The target is the Integrase DNA-binding domain-containing protein from Acinetobacter.

Target sequence: MTKQAVKITKTTLNFAERRKLKVVVDDENKVVYLFKEKNKKRWLISYEINNRGLFFKKSYLPQIIKEELPYWIETDQHHREVIDFIGQELKKIASKN

Starting minibinder sequence: QPPPFSLSDLVVRPAFNSYKFTVRTRDGDILRAELRRDPLSEPETPVAVMYRGRRVEARIPADGSGDLSPEQIRQVLRLMVELARQ

Structure prediction before any mutation:
């Protein structure tokens, strides 16, 4: 992998783990996934990786969360903001039930 | 040539950290745009436009307040029209 606009850093991996989420990079297919830490079979969102950033590919999150997700993540910090948002929204859904 | 959509059909909605623009074109497909609102003041802010599997990415001048300005709306709409006419 040569240069890309968004580098998915160890900081971001750790940030997700603190929120009980897991970031998985598939460098061969140029996709980044987000999982619930304890559910390795079902990813929540996927973004395509290219030289301009991360671009929305697919989500299995509820529609109310999916509607909020950015199409374009252009920085590693923006990626952490999205991860934090998803973590918070999942907590809200869990507490309502 | 006729405009690809009517402004009266345009929906602009604030989302997590962006403004989302949505409209159905005269061809019956959904044209979308997204203007990133950056809480850290930058001179430009990213915008993406998506239509029928095509996308365009650009940067437009940021508003100092972080609110959606009339000029930003005009620039996003211009990009939406440009992509829809391709």
């Amino acid at each position: 992998m040569t240069k890309q606009a968004v580098k998915i850093t160890k900081t971001t991996l750790n940030f997700a783990e603190r929120r009980k989420l897991k970031v998985v990079v598939d460098d061969e297919n140029k996709v980044v996934y987000l999982f619930k830490e304890k559910n390795k079979k079902r990813w929540l969102i996927s973004y395509e990786i290219n030289n301009r950033g991360l671009f929305f590919k697919k989500s299995y999150l509820p529609q109310i969360i999916k509607e909020e997700l950015p199409y374009w993540i252009e920085t590693d910090q923006h990626h952490r903001e999205v991860i934090d948002f998803i973590g918070q929204e999942l907590k809200k859904i869990a507490s309502k039930n | 040539q006729p405009p690809p959509f009517s402004l009266s059909d345009l929906v602009v909605r604030p989302a997590f950290n962006s403004y989302k623009f949505t409209v159905r074109t005269r061809d019956g497909d959904i044209l979308r745009a997204e203007l990133r609102r950056d809480p850290l003041s930058e001179p430009e802010t990213p915008v993406a436009v998506m239509y029928r599997g095509r996308r365009v990415e650009a940067r437009i001048p940021a508003d100092g307040s972080g609110d959606l300005s009339p000029e930003q709306i005009r620039q996003v709409l211009r990009l939406m029209v440009e992509l829809a006419r391709q």

All structures and binding outcomes here are computed predictions, and none comes from an experiment.

The first variant carries p.Arg55Pro, in strand 5 of the binder, where the arginine forms a salt bridge with target Glu48 and lies against target Phe55 and Tyr71. The modelled interaction is essentially unchanged, so the starting design remains the reference, the best design so far on which each variant is built. Proline only grazes Tyr71, which suggests that the arginine's contacts bring little net benefit.

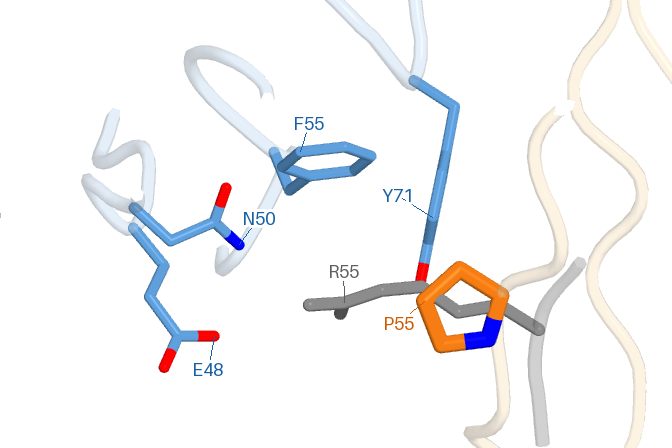
The p.Arg55Pro change, with the old side chain in gray, the new one in orange, and target Glu48, Asn50, Phe55 and Tyr71 in blue. Dashes in these pictures mark polar contacts in a single prediction; the text counts only contacts that most of the models share.

In strand 1, p.Ala15Gly removes a methyl group that rests on target Glu68. The modelled interaction gets weaker, and the variant cannot be placed reliably on the target. Losing that small contact may matter, as may the extra flexibility that glycine gives a strand.

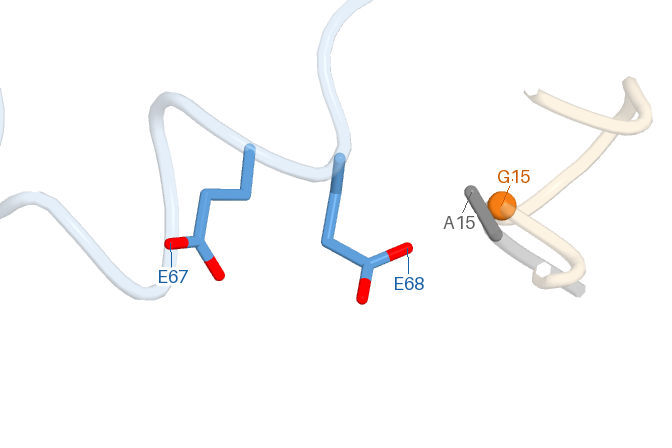
The p.Ala15Gly change beside target Glu67 and Glu68.

Next, p.Asn17Asp puts a negative charge on a binder loop residue that hydrogen-bonds to target His78 and Glu81. This change is expected to help, and the variant becomes the reference. Aspartate keeps the bond to His78, gives up the one to Glu81 and touches target Pro70, while binder Phe16 trades its contact with Glu81 for one with Pro70. A carboxylate may be a better partner for the histidine than a neutral amide.

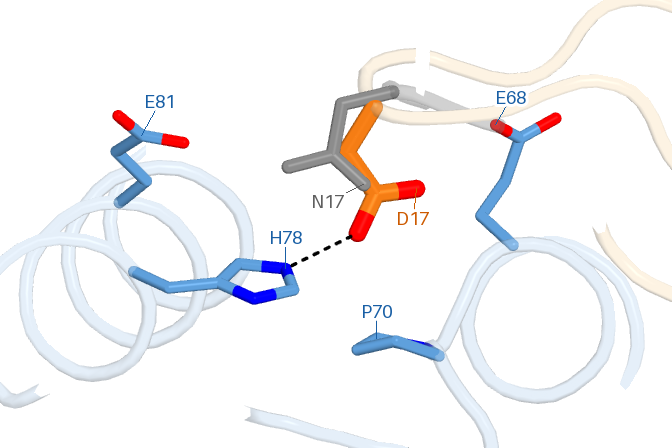
The p.Asn17Asp change among target Glu68, Pro70, His78 and Glu81.

The pair p.Arg36Ser + p.Glu57Arg alters two strands. Binder Arg36, in strand 3, lies against and hydrogen-bonds to target His78 and forms a salt bridge with Glu81. Binder Glu57, in strand 5, pairs with target Arg52 and touches Phe55 and Trp72. The modelled interaction gets much weaker, with no dependable arrangement of the complex. Serine is probably too short to replace Arg36, and Arg57 may repel target Arg52, but the two effects cannot be separated.

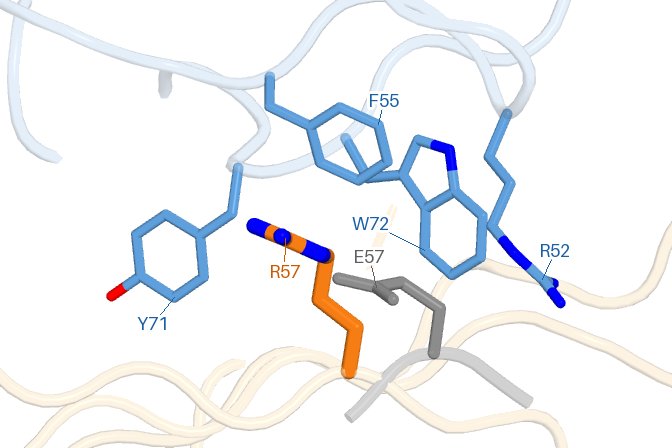
The p.Glu57Arg change near target Arg52, Phe55, Tyr71 and Trp72.

With p.Arg55Trp + p.Glu57Ile, two charged residues of strand 5 become hydrophobic. In the reference, binder Arg55 contacts target Glu48, Phe55 and Tyr71, and binder Glu57 contacts target Arg52, Phe55 and Trp72. The modelled interaction gets stronger, and both changes are carried forward. Tryptophan lies against target Phe55 and Tyr71, and isoleucine against Arg52, Phe55 and Trp72, while binder Lys20 and Arg32 also reach Tyr71. Two salt bridges are gone, so covering this aromatic patch seems to be worth more than pairing the charges around it.

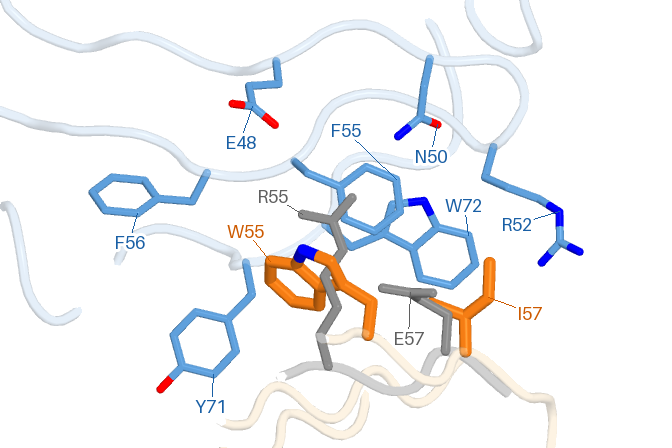
The p.Arg55Trp + p.Glu57Ile changes, with target residues including Arg52, Phe55, Tyr71 and Trp72.

The change p.Trp55Arg keeps binder Ile57 but removes the indole ring that touches target Phe55 and Tyr71. It is expected to hurt. Arginine finds no lasting partner, the binder shifts, and its Glu34 and Arg36 lose hydrogen bonds to the target's Trp72 backbone and His78, respectively. This isolates a contribution from the tryptophan, probably through its broad, rigid packing surface.

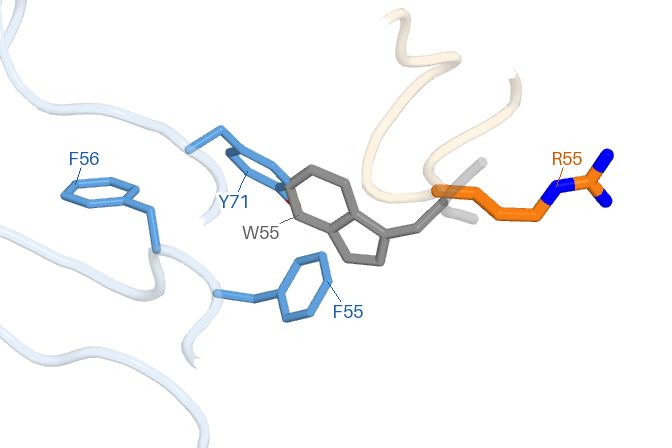
The p.Trp55Arg change beside target Phe55, Phe56 and Tyr71.

In strand 4, p.Ala48Leu enlarges a side chain that touches target Trp72. The result is a stronger modelled interaction and a new reference. Leucine reaches both Tyr71 and Trp72, plausibly filling space that alanine leaves open beside the rings. Its neighbours adjust: binder Arg32 gains a hydrogen bond to target Tyr71, binder Trp55 exchanges Tyr71 for target Arg52, and binder Ile57 leaves target Phe55.

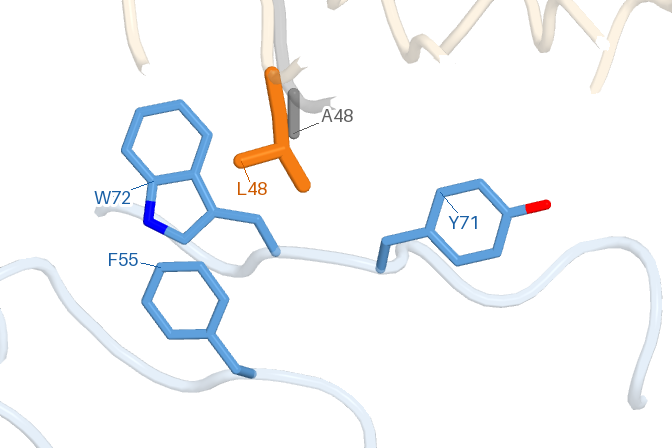
The p.Ala48Leu change with target Phe55, Tyr71 and Trp72.

On this reference, p.Trp55Arg replaces a tryptophan that now rests on target Arg52 and Phe55. The modelled interaction becomes much weaker. Arginine again holds no stable contact, and the binder moves, gaining contacts with target Glu74, His78 and Glu81 while its Arg32 loses Tyr71. The tryptophan appears to help seat the sheet, and new salt bridges elsewhere do not make up for its loss.

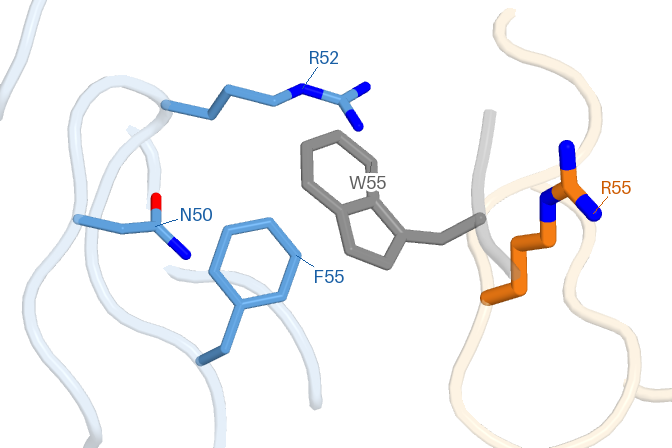
The p.Trp55Arg change beside target Asn50, Arg52 and Phe55.

The change p.Arg24Glu reverses a charge in strand 2, at a residue with no persistent target contact. It is expected to hurt badly, and no reliable bound structure emerges. The interface contacts do not explain this, although an effect on the binder's fold or overall charge is possible.

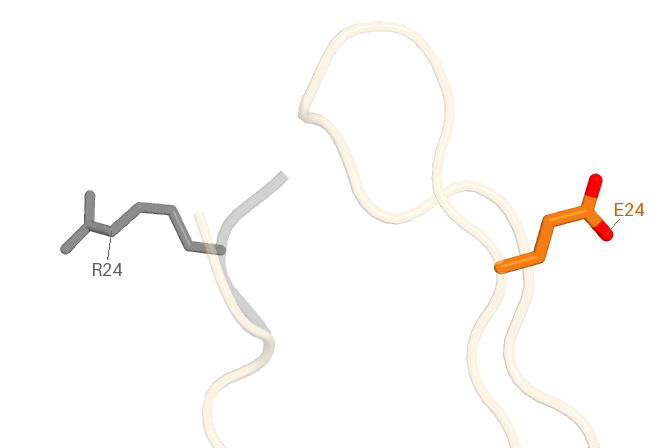
The p.Arg24Glu change, overlaid on the reference pose, with no target residue close enough to draw.

Binder Met50, in strand 4, lies against target Tyr71, and p.Met50Val makes it shorter and branched. The modelled interaction is far weaker, leaving the binder's placement uncertain. Valine generally suits strands, so the likelier problem is that it lacks methionine's reach toward the tyrosine ring.

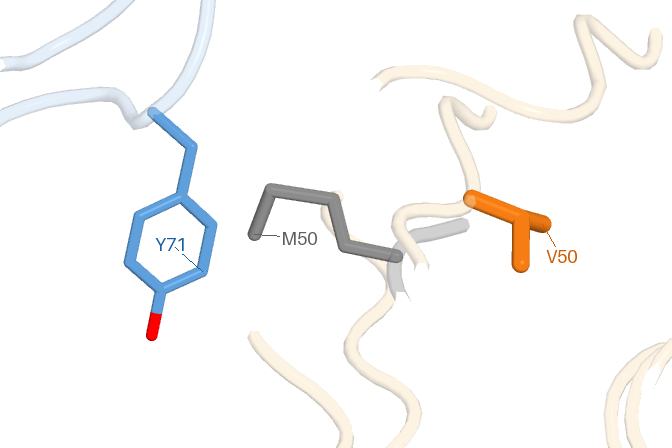
The p.Met50Val change, overlaid on the reference pose, with target Tyr71.

In p.Phe16Glu + p.Pro46His, two nonpolar residues become polar. Binder Phe16, in a loop, touches target Glu68, Val82 and Phe85 and hydrogen-bonds through its backbone to Glu68. Binder Pro46, in strand 4, sits against target Trp72. Together the changes are expected to hurt greatly, and the complex cannot be modelled with confidence. A carboxylate beside Glu68 and two hydrophobic side chains looks unfavorable, though the histidine may share the blame.

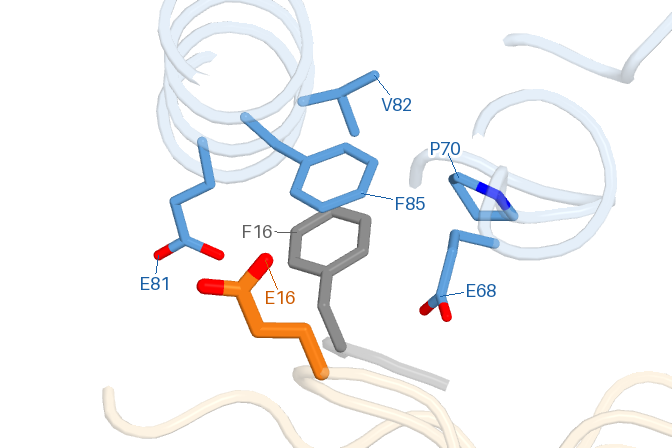
The p.Phe16Glu change, overlaid on the reference pose, with target Glu68, Pro70, Glu81, Val82 and Phe85.

The pair p.Leu31Ala + p.Val81Ala trims side chains in the binder's strand 3 and helix, neither in regular contact with the target. The modelled interaction stays about the same, and the reference is kept. The alanines also stay clear of the target. Binder Arg32 loses its hydrogen bond to target Tyr71, suggesting that this bond is dispensable.

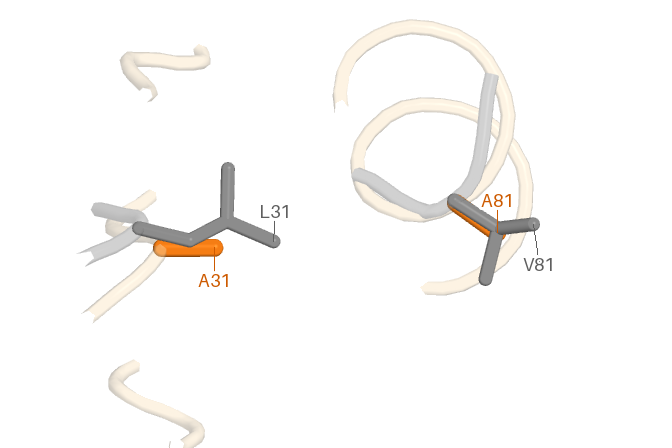
The p.Leu31Ala + p.Val81Ala changes, with no target residue nearby.

Another variant, p.Trp55Arg + p.Arg85Ala, replaces the ring lying on target Arg52 and Phe55 along with a helix residue outside the interface. Here the modelled interaction gets much weaker, and no trustworthy placement is found. Losing the tryptophan has a similar effect by itself, so it could account for the result, and the role of binder Arg85 remains unknown.

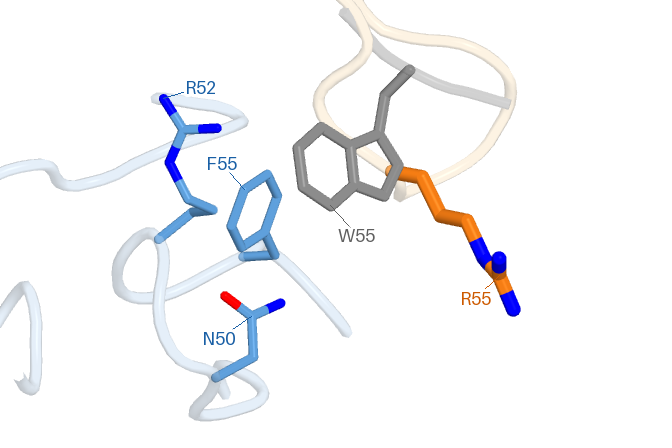
The p.Trp55Arg change, overlaid on the reference pose, with target Asn50, Arg52 and Phe55.

With p.Phe16Met, a flexible hydrophobic chain replaces the ring that meets target Glu68, Val82 and Phe85. This is expected to hurt severely, and the model gives no dependable picture of the new contacts. Hydrophobic character alone seems insufficient here, and the size and flat shape of phenylalanine probably matter.

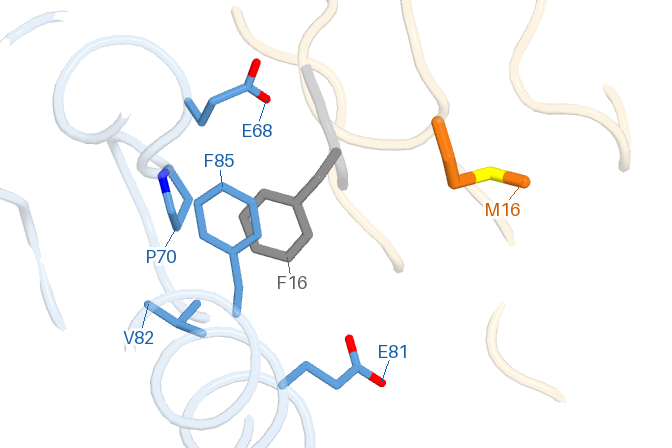
The p.Phe16Met change, overlaid on the reference pose, with target Glu68, Pro70, Glu81, Val82 and Phe85.

The changes p.Met50Ser + p.Ile57Val shorten two binder residues, the first touching target Tyr71 and the second target Arg52 and Trp72. A much weaker modelled interaction follows. Valine keeps both of isoleucine's partners, whereas serine loses Tyr71, and the hydrogen bond from binder Arg32 to that tyrosine disappears. Given the result of p.Met50Val, position 50 is the likelier cause, though a cost at position 57 cannot be excluded.

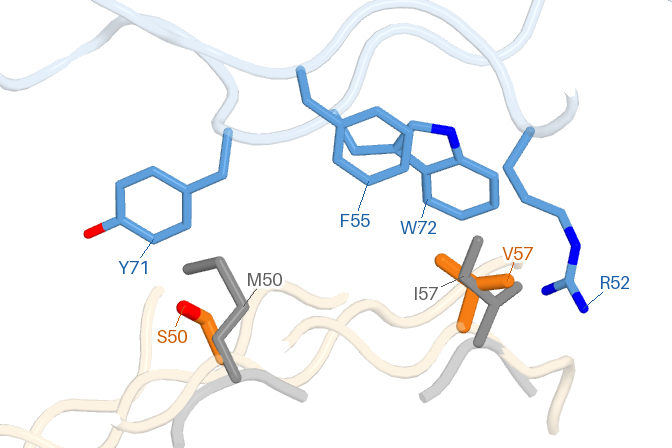
The p.Met50Ser + p.Ile57Val changes with target Arg52, Phe55, Tyr71 and Trp72.

In strand 3, p.Ala33Ile adds bulk at a position that makes no sustained contact with the target. The modelled interaction weakens. Isoleucine makes none either, and target Glu74 switches its salt bridge from binder Arg59 to Arg36. That swap offers no clear explanation, and crowding within the binder is one possibility.

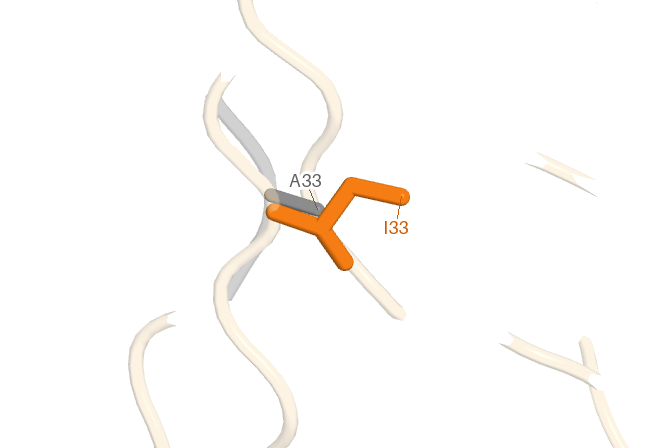
The p.Ala33Ile change, with no target residue in range.

The change p.Ser6Ala removes a hydroxyl from a binder loop that does not engage the target. It is expected neither to help nor to hurt, and is not kept. Alanine gains no contact, consistent with a position that contributes little to the interface.

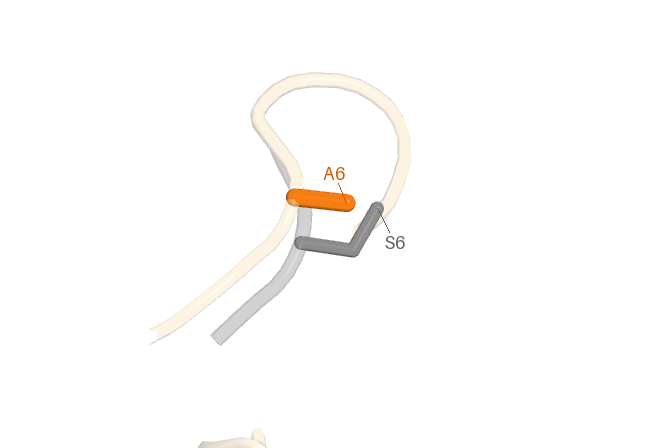
The p.Ser6Ala change, with no target residue close by.

The pair p.Phe16Arg + p.Leu79Arg introduces two positive charges, one in place of the ring on target Glu68, Val82 and Phe85, the other at a helix position with no stable target contact. The modelled interaction gets weaker. Binder Arg16 retains the backbone hydrogen bond and the contacts with Glu68 and Phe85 but misses Val82, while Arg79 finds no partner. Nearby, binder Arg13 loses its bond to the target Glu67 backbone, and Ala15 loses Glu68. Arginine may partly stand in for the ring through its flat end group and attraction to Glu68, but the second change prevents a firm reading.

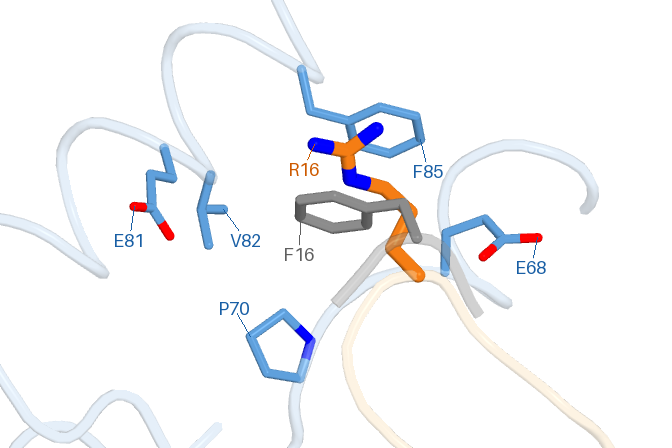
The p.Phe16Arg change among target Glu68, Pro70, Glu81, Val82 and Phe85.

In a binder loop outside the interface, p.Gly66Ala adds a methyl group. The modelled interaction holds level, and the reference stands. Alanine does not engage the target either, and the loop appears to tolerate it.

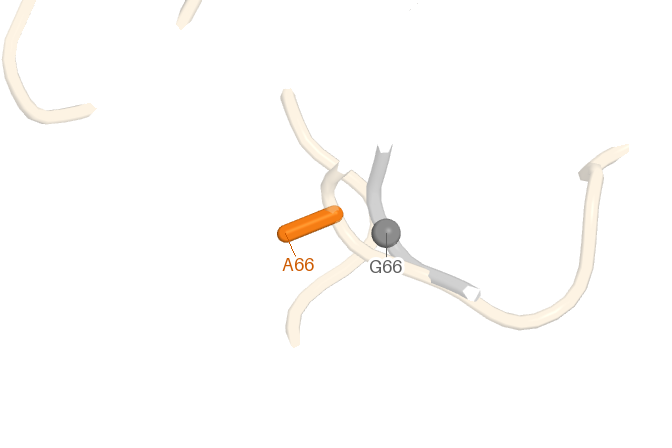
The p.Gly66Ala change, with no target residue near enough to show.

The best design overall carries p.Asn17Asp + p.Ala48Leu + p.Arg55Trp + p.Glu57Ile. Its modelled interaction is much stronger than that of the starting design, and its interface is predicted with confidence.

Final sequence: QPPPFSLSDLVVRPAFDSYKFTVRTRDGDILRAELRRDPLSEPETPVLVMYRGRWVIARIPADGSGDLSPEQIRQVLRLMVELARQ

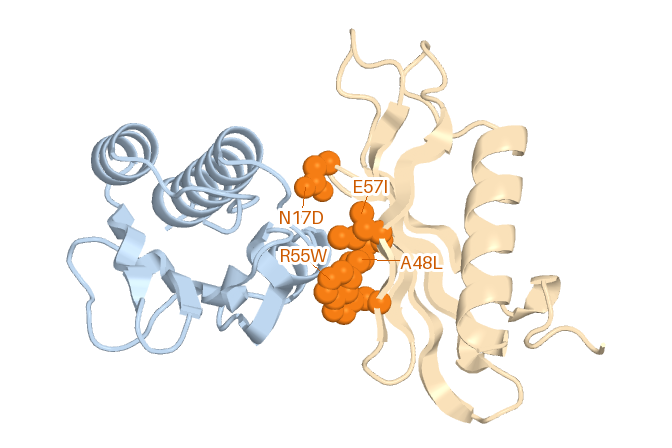
The whole final complex, with the target in pale blue, the binder in pale orange and the side chains that differ from the start as orange spheres.

The predictions favor a binder that covers the target's Phe55, Tyr71 and Trp72, and the adjacent Arg52, with substantial nonpolar side chains. On the binder, that means leucine at 48, the long methionine at 50 and tryptophan at 55, accompanied by isoleucine at 57, whose separate contribution is untested. At a second site, they favor the aromatic ring of binder Phe16 against target Glu68, Val82 and Phe85, with alanine at 15 and an aspartate at 17 that bonds to target His78.

Polar contacts surround these patches in the model. Binder Arg13, Lys20 and Glu34 hydrogen-bond to the target backbone, and binder Arg36 and Arg59 pair with target Glu81 and Glu74, although none of these binder residues is tested alone. The predictions argue against returning position 55 to arginine, shortening Met50, replacing Phe16, placing glycine at 15, or combining serine at 36 with arginine at 57. They also call for care outside the interface, where the binder tolerates alanine at 6, 31, 66 and 81, but glutamate at 24 and isoleucine at 33 are both expected to hurt.